Student: The target is ribosome-binding factor A from Eubacteriales: MANHRQERINEDAKRAISEIVRELKDPRIPTMCTVTAVHITPDLKFAKVFVSILDSQEVQQKAIKALVSASGYVRRELAHKIDLRNTPQINFVLDNSIEHGTHIAKLINQVCKDSDE

The starting binder is a nanobody: DVQLVESGGGLVQPGGSLRLSCAASGRTDDLYAMGWFRQAPGKAREFVVAIEVFGDTYDAVSLEGRFTISRDNAKNTVYLQINSLRPEDTAVYYCASKRLTGYDYYGDPDDYDYWGQGTLVTVSS

How does it sit?

Tutor: The structures here are modeled, so every effect on binding is a prediction rather than a measurement. Numbering runs sequentially along each chain, not by an antibody scheme.

In the binder's CDR1, Asp29 and Asp30 pair with target Lys45, and Tyr32 meets target Phe46 and Asn91. In CDR2, Phe54 lies against the target's strands, while Glu52 and Asp56 pair with target Lys48. CDR3 stretches from those strands to the helix carrying target Lys113.

Student: The first trial makes Tyr32Asn and Tyr105Phe in the binder. Tyr32 rests on target Phe46 and hydrogen-bonds to Asn91, and Tyr105 touches target Gln110 and Lys113. What happens?

Tutor: The pair is predicted to be strongly deleterious. The variant cannot be placed reliably, so its contacts are unknown. Losing the ring at 32 is a plausible cause, but the two changes cannot be separated.

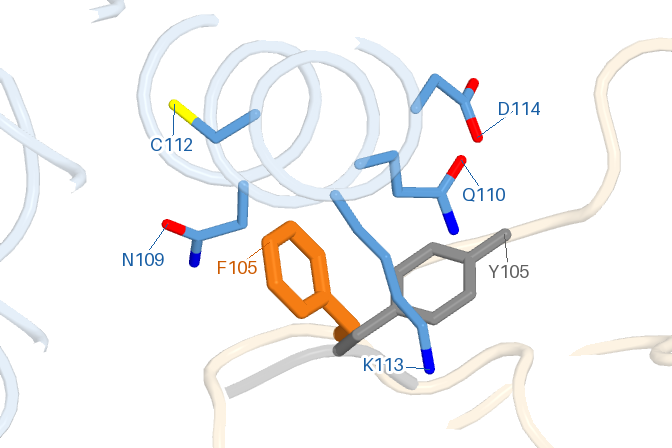
Tyr105Phe, laid onto the earlier pose near target Gln110 and Lys113, with the old side chain gray, the new one orange and target residues blue. Only one of the repeated predictions is pictured each time, with dashes for its possible hydrogen bonds; a bond that most other predictions lack is treated as absent in the text.

Student: What about Phe54Tyr? Phe54 contacts target His39, Ile40, Thr41, Phe46, Ala47 and Lys48.

Tutor: It scores far below the starting design, with no dependable pose. Only a hydroxyl is added, which suggests that this site has no room or no hydrogen-bond partner for it.

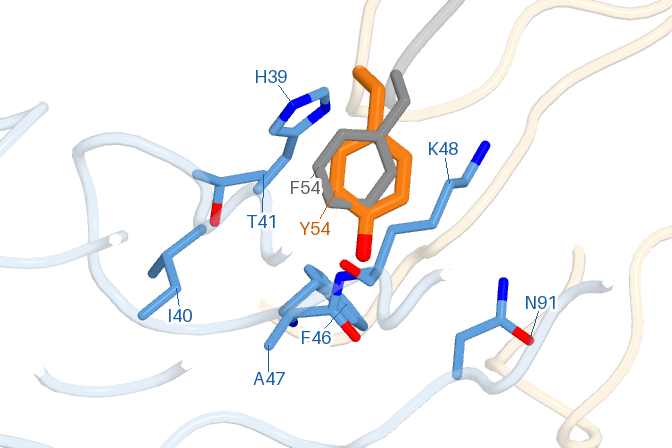
Phe54Tyr among target His39, Thr41, Phe46 and Lys48.

Student: Next come Gly55Asp and Asp59Glu, in CDR2. Neither original residue has a steady contact with the target.

Tutor: Together they are computed to be favorable, and this becomes the running best. Asp55 makes no lasting contact, Glu59 just grazes target Lys106, and binder Val53 now reaches target Thr41. The loop may settle differently, or extra negative charge may suit the target's lysines, but neither change can be credited alone.

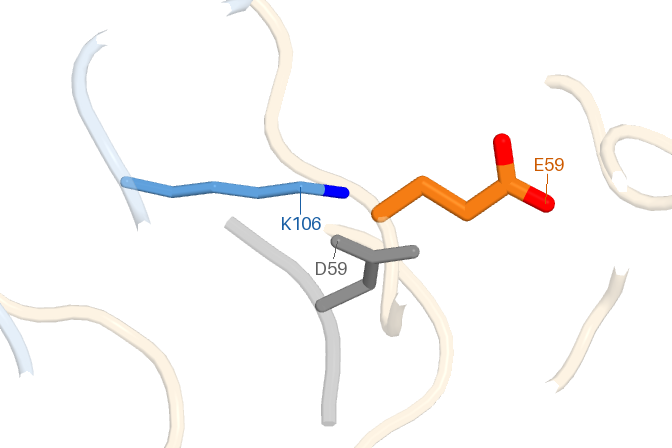
Asp59Glu beside target Lys106.

Student: Suppose Glu59Asp undoes one of those, alongside Asp111Glu. Glu59 brushes target Lys106, and Asp111 forms a salt bridge with target Lys113.

Tutor: That is predicted to be neutral, so the running best stands. Neither new residue holds a steady contact. Unless the effects cancel, neither the light touch at 59 nor the bridge at 111 seems essential.

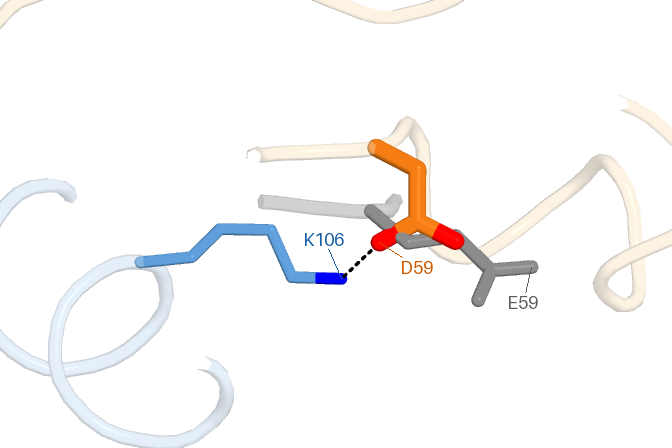
Glu59Asp near target Lys106.

Student: How about Tyr32Glu with Asp56Tyr? Tyr32 meets target Phe46 and Asn91, and Asp56 pairs with target Lys48.

Tutor: These are predicted to destabilize the complex greatly. The binder shifts, Glu32 keeps target Phe46 but loses Asn91, and Tyr56 lies against target Lys48 without a charge to offer. A new backbone hydrogen bond from binder Gly102 to target Phe92 apparently cannot make up for those losses.

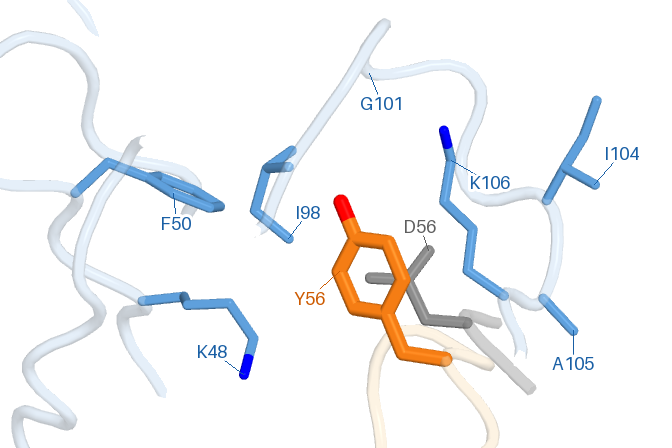
Asp56Tyr with target Lys48, Phe50 and Lys106.

Student: And Phe54Trp with Tyr106Ser? Phe54 sits on the target's strands, while binder Tyr106 only skims target Asn91.

Tutor: The variant is predicted to bind far more weakly than the running best, and its placement is uncertain. Tryptophan may be too bulky for the site, though removing Tyr106 could also disturb the shape of CDR3.

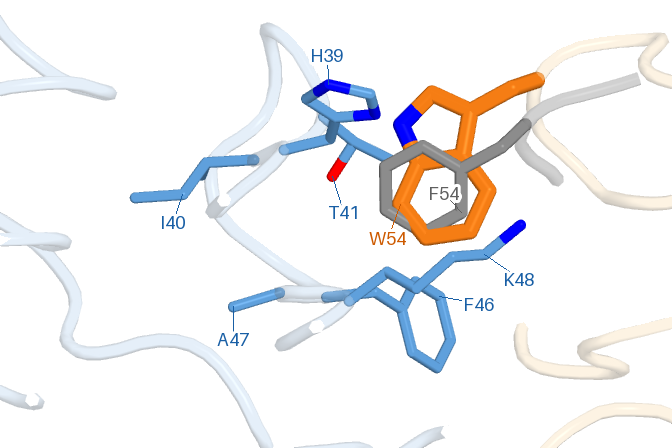
Phe54Trp among target His39, Thr41, Phe46 and Lys48.

Student: In CDR3, what do Gly102Gln and Tyr103Ser do? Gly102 lightly touches target Val68 and Asn91, and Tyr103 leans on target Lys65 and Val68.

Tutor: They are computed to be unfavorable. The pose moves, and although Gln102 contacts target Val68, Ser103 holds on to nothing. Serine is probably too small to cover that helix, and replacing glycine may also restrict the loop.

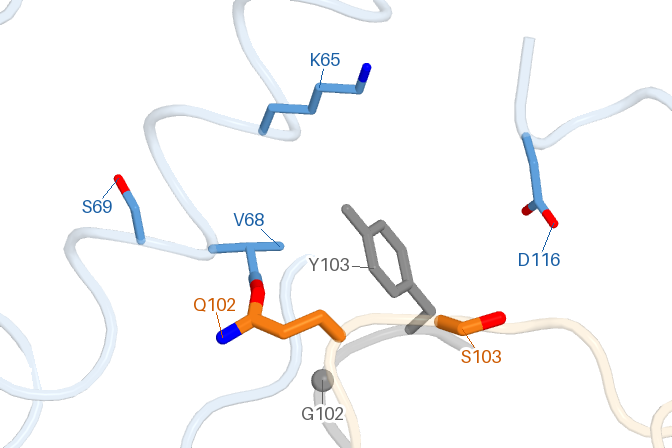
Gly102Gln and Tyr103Ser near target Lys65 and Val68.

Student: Then Tyr58Glu, where the tyrosine lies against target Lys106?

Tutor: This change is predicted to stabilize the complex and is carried forward. Glu58 keeps the packing and adds a salt bridge to that lysine, the likely source of the gain. Binder Tyr103 also picks up target Ile64, Cys112 and Lys113.

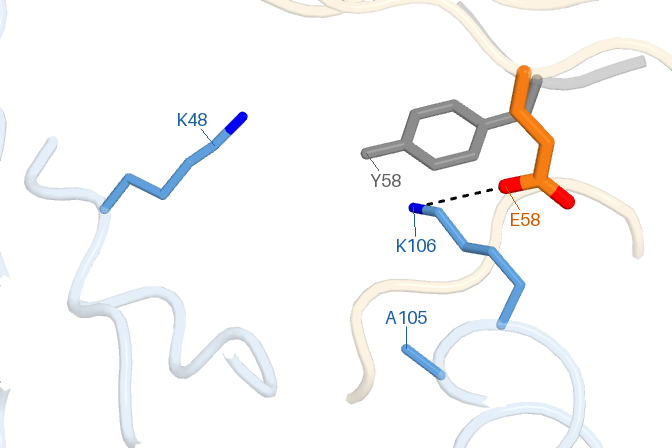
Tyr58Glu with target Lys48, Ala105 and Lys106.

Student: What of Gly107Tyr? That CDR3 glycine has no consistent partner on the target.

Tutor: It scores below the running best. Tyrosine finds no partner either, and binder Tyr32, Leu100 and Asp104 lose contacts with target Asn91, Ile90 and Lys106, respectively. The loop may need glycine's small size or flexibility here.

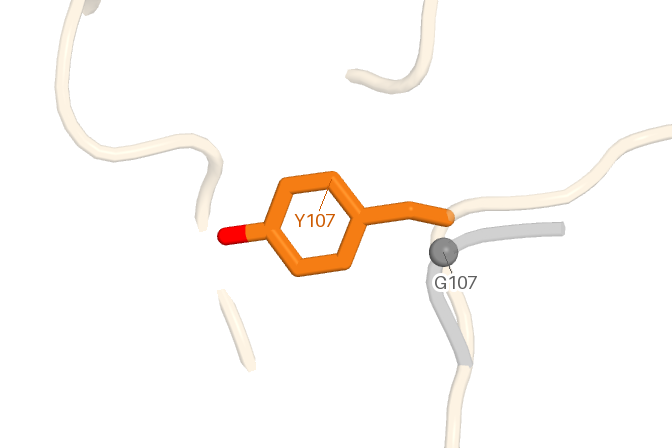
Gly107Tyr, with no target residue close enough to draw.

Student: Now Asp29Gly. Asp29 holds target Lys45 through a salt bridge and a backbone hydrogen bond.

Tutor: The variant scores about level with the running best and is not kept. Gly29 retains the backbone bond and gives up the bridge. That bridge seems to add little, as is common when charges can be solvated by water instead.

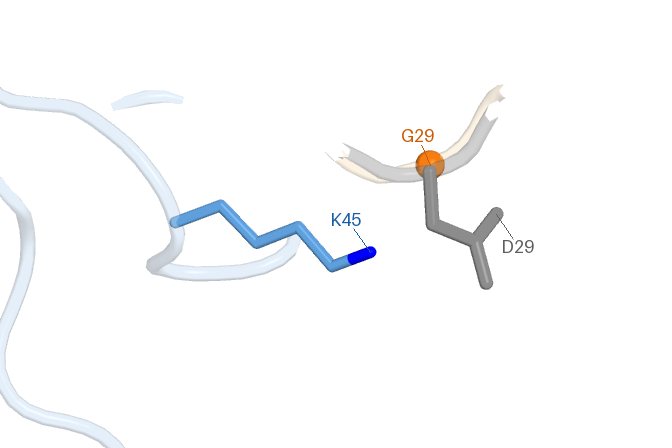
Asp29Gly beside target Lys45.

Student: What follows from Phe54Gly and Tyr105Phe? Phe54 covers the site around target Phe46, and Tyr105 now touches target Asn109 and hydrogen-bonds to Gln110.

Tutor: The combination is computed to be highly unfavorable, and no trustworthy pose emerges. Glycine removes the whole ring, probably leaving its site empty. Phenylalanine at 105 also lacks a hydroxyl for hydrogen bonding, so both may contribute.

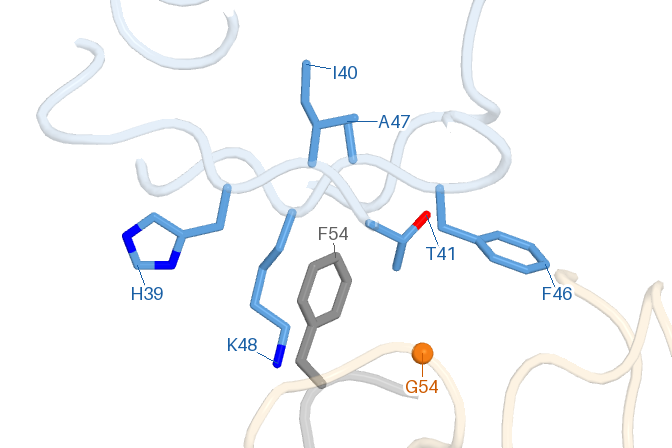
Phe54Gly, laid onto the earlier pose, with target His39, Phe46 and Lys48.

Student: And Glu58Tyr with Tyr105Lys? Glu58 pairs with target Lys106, and Tyr105 meets target Asn109 and Gln110.

Tutor: This design is predicted to bind more weakly. In a shifted pose, Tyr58 touches target Lys106 while binder Asp56 takes over the salt bridge, and Lys105 only grazes target Asp116. Reversing the earlier gain probably costs something, and a lysine may be unwelcome beside this lysine-bearing helix.

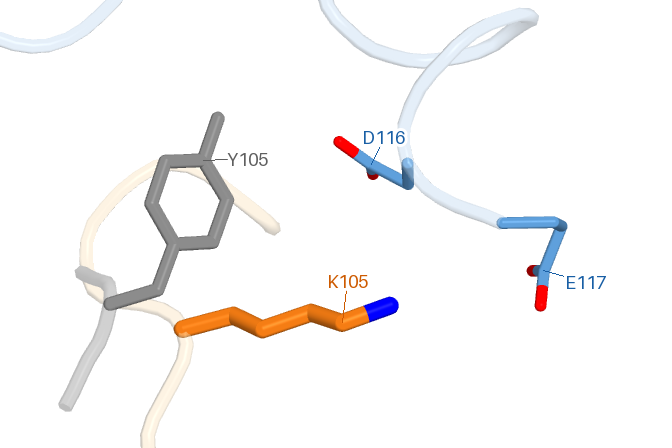
Tyr105Lys near target Asp116 and Glu117, with the old binder laid onto the new pose.

Student: Asp29Gly returns, now with Glu52Asp. Asp29 pairs with target Lys45, and Glu52 with target Lys48.

Tutor: The pair is predicted to be beneficial, and both changes enter the running best. Gly29 keeps its backbone bond, and Asp52 keeps the salt bridge. Since Asp29Gly alone is neutral, Glu52Asp probably supplies the gain. The shorter acid may fit better, but the contacts do not show why.

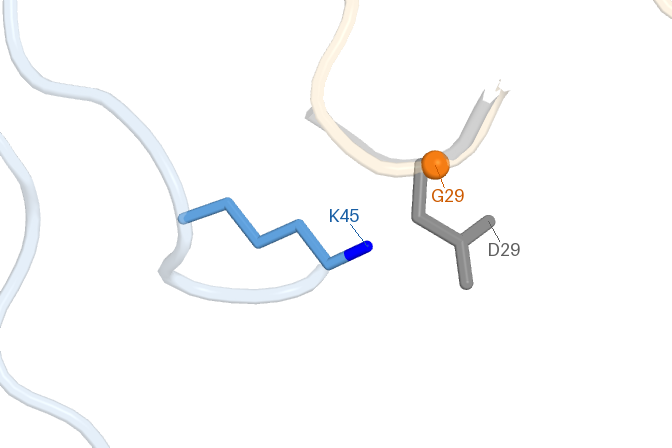
Asp29Gly next to target Lys45.

Student: What does Leu31Trp do? Leu31, in CDR1, makes only glancing contact with target Phe46.

Tutor: It scores far below the running best. Trp31 touches no more than leucine does. Binder Gly102 and Tyr103 gain backbone hydrogen bonds to the target, but Glu58 loses target Lys106, and Tyr103 loses target Lys65. The bulky ring may disturb how the loops sit.

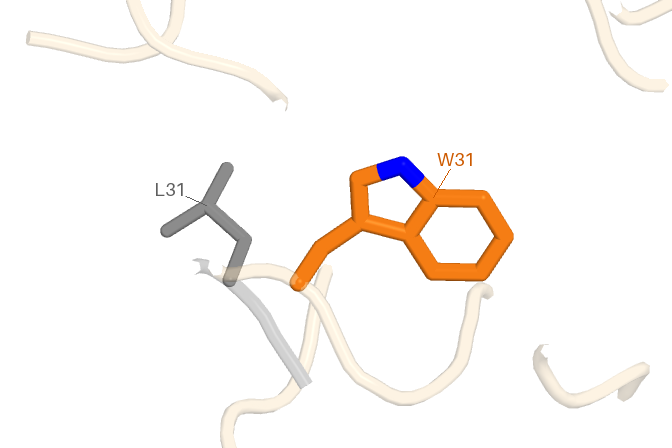
Leu31Trp, with no target residue near enough to show.

Student: How does Tyr103Leu fare? Tyr103 now spans target Ile64, Lys65, Val68, Asn109, Cys112 and Lys113, and hydrogen-bonds to Asp116.

Tutor: It is predicted to be strongly deleterious. Leu103 reaches only target Val68. Binder Glu58 also loses its salt bridge, and Asp104 its hydrogen bond to target Asn91. Leucine seems too short to span the two helices, and it has no hydroxyl.

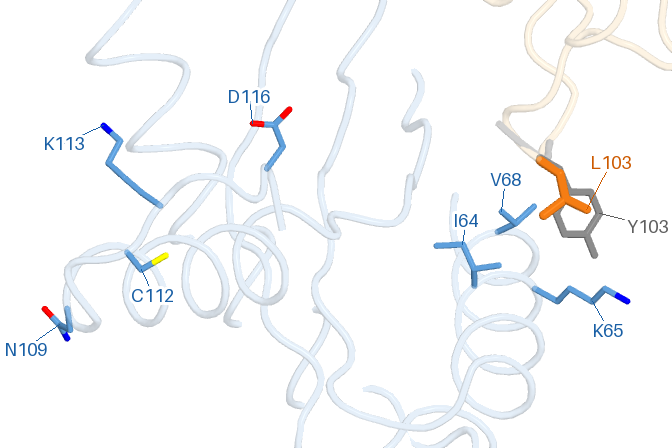
Tyr103Leu among target Lys65, Val68, Cys112 and Asp116.

Student: And Val53Ala with Tyr103Met? Val53 rests on target Thr41 and Phe46, and Tyr103 spans those same helices.

Tutor: That variant is predicted to bind much more weakly. Ala53 keeps only target Phe46, and Met103 reaches target Val68, Cys112 and Lys113 without the bond to Asp116. A flexible chain may be a poor substitute for the ring, though the smaller residue at 53 could share the blame.

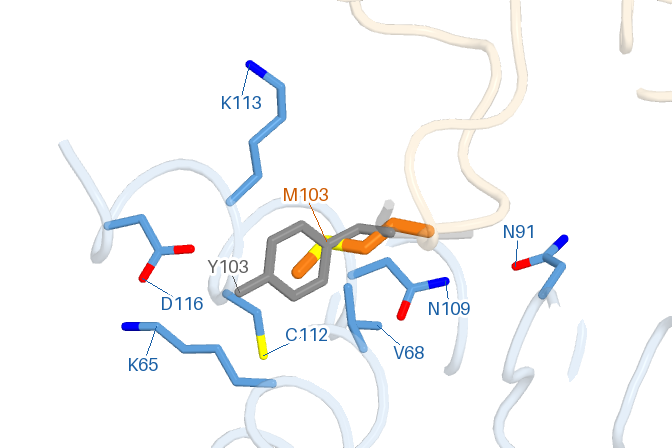
Tyr103Met with target Val68, Cys112, Lys113 and Asp116.

Student: Which design is best overall?

Tutor: The one carrying Asp29Gly, Glu52Asp, Gly55Asp, Tyr58Glu and Asp59Glu. It has a confidently modeled interface and is predicted to bind far more tightly than the start. Its sequence is: DVQLVESGGGLVQPGGSLRLSCAASGRTGDLYAMGWFRQAPGKAREFVVAIDVFDDTEEAVSLEGRFTISRDNAKNTVYLQINSLRPEDTAVYYCASKRLTGYDYYGDPDDYDYWGQGTLVTVSS

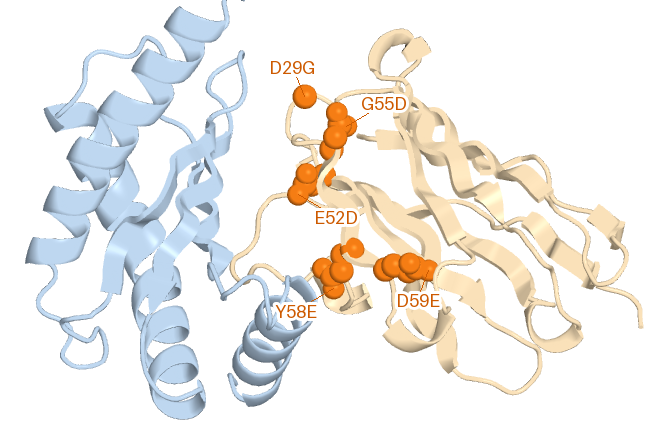
The final complex, with the target pale blue, the binder pale orange and side chains that differ from the start as orange spheres.

Student: So what does this target want from a binder?

Tutor: The predictions favor closely fitted aromatic rings, with acids facing the target's lysines. The clearest cases are binder Phe54 on the strands, where even an added hydroxyl is costly, and Tyr103 across the helices. Binder Glu58 suits target Lys106, and Asp52 and Asp56 pair with target Lys48, whereas the salt bridges from binder positions 29 and 111 appear dispensable.

Binder Tyr32, Val53 and Tyr105 look worth keeping, though none is changed alone, and Leu100 and Asp104 make extensive but untested contacts. The predictions argue against replacing the rings at 54 and 103, and against adding bulk at 31 or 107, where a side chain that hardly meets the target can still upset contacts elsewhere.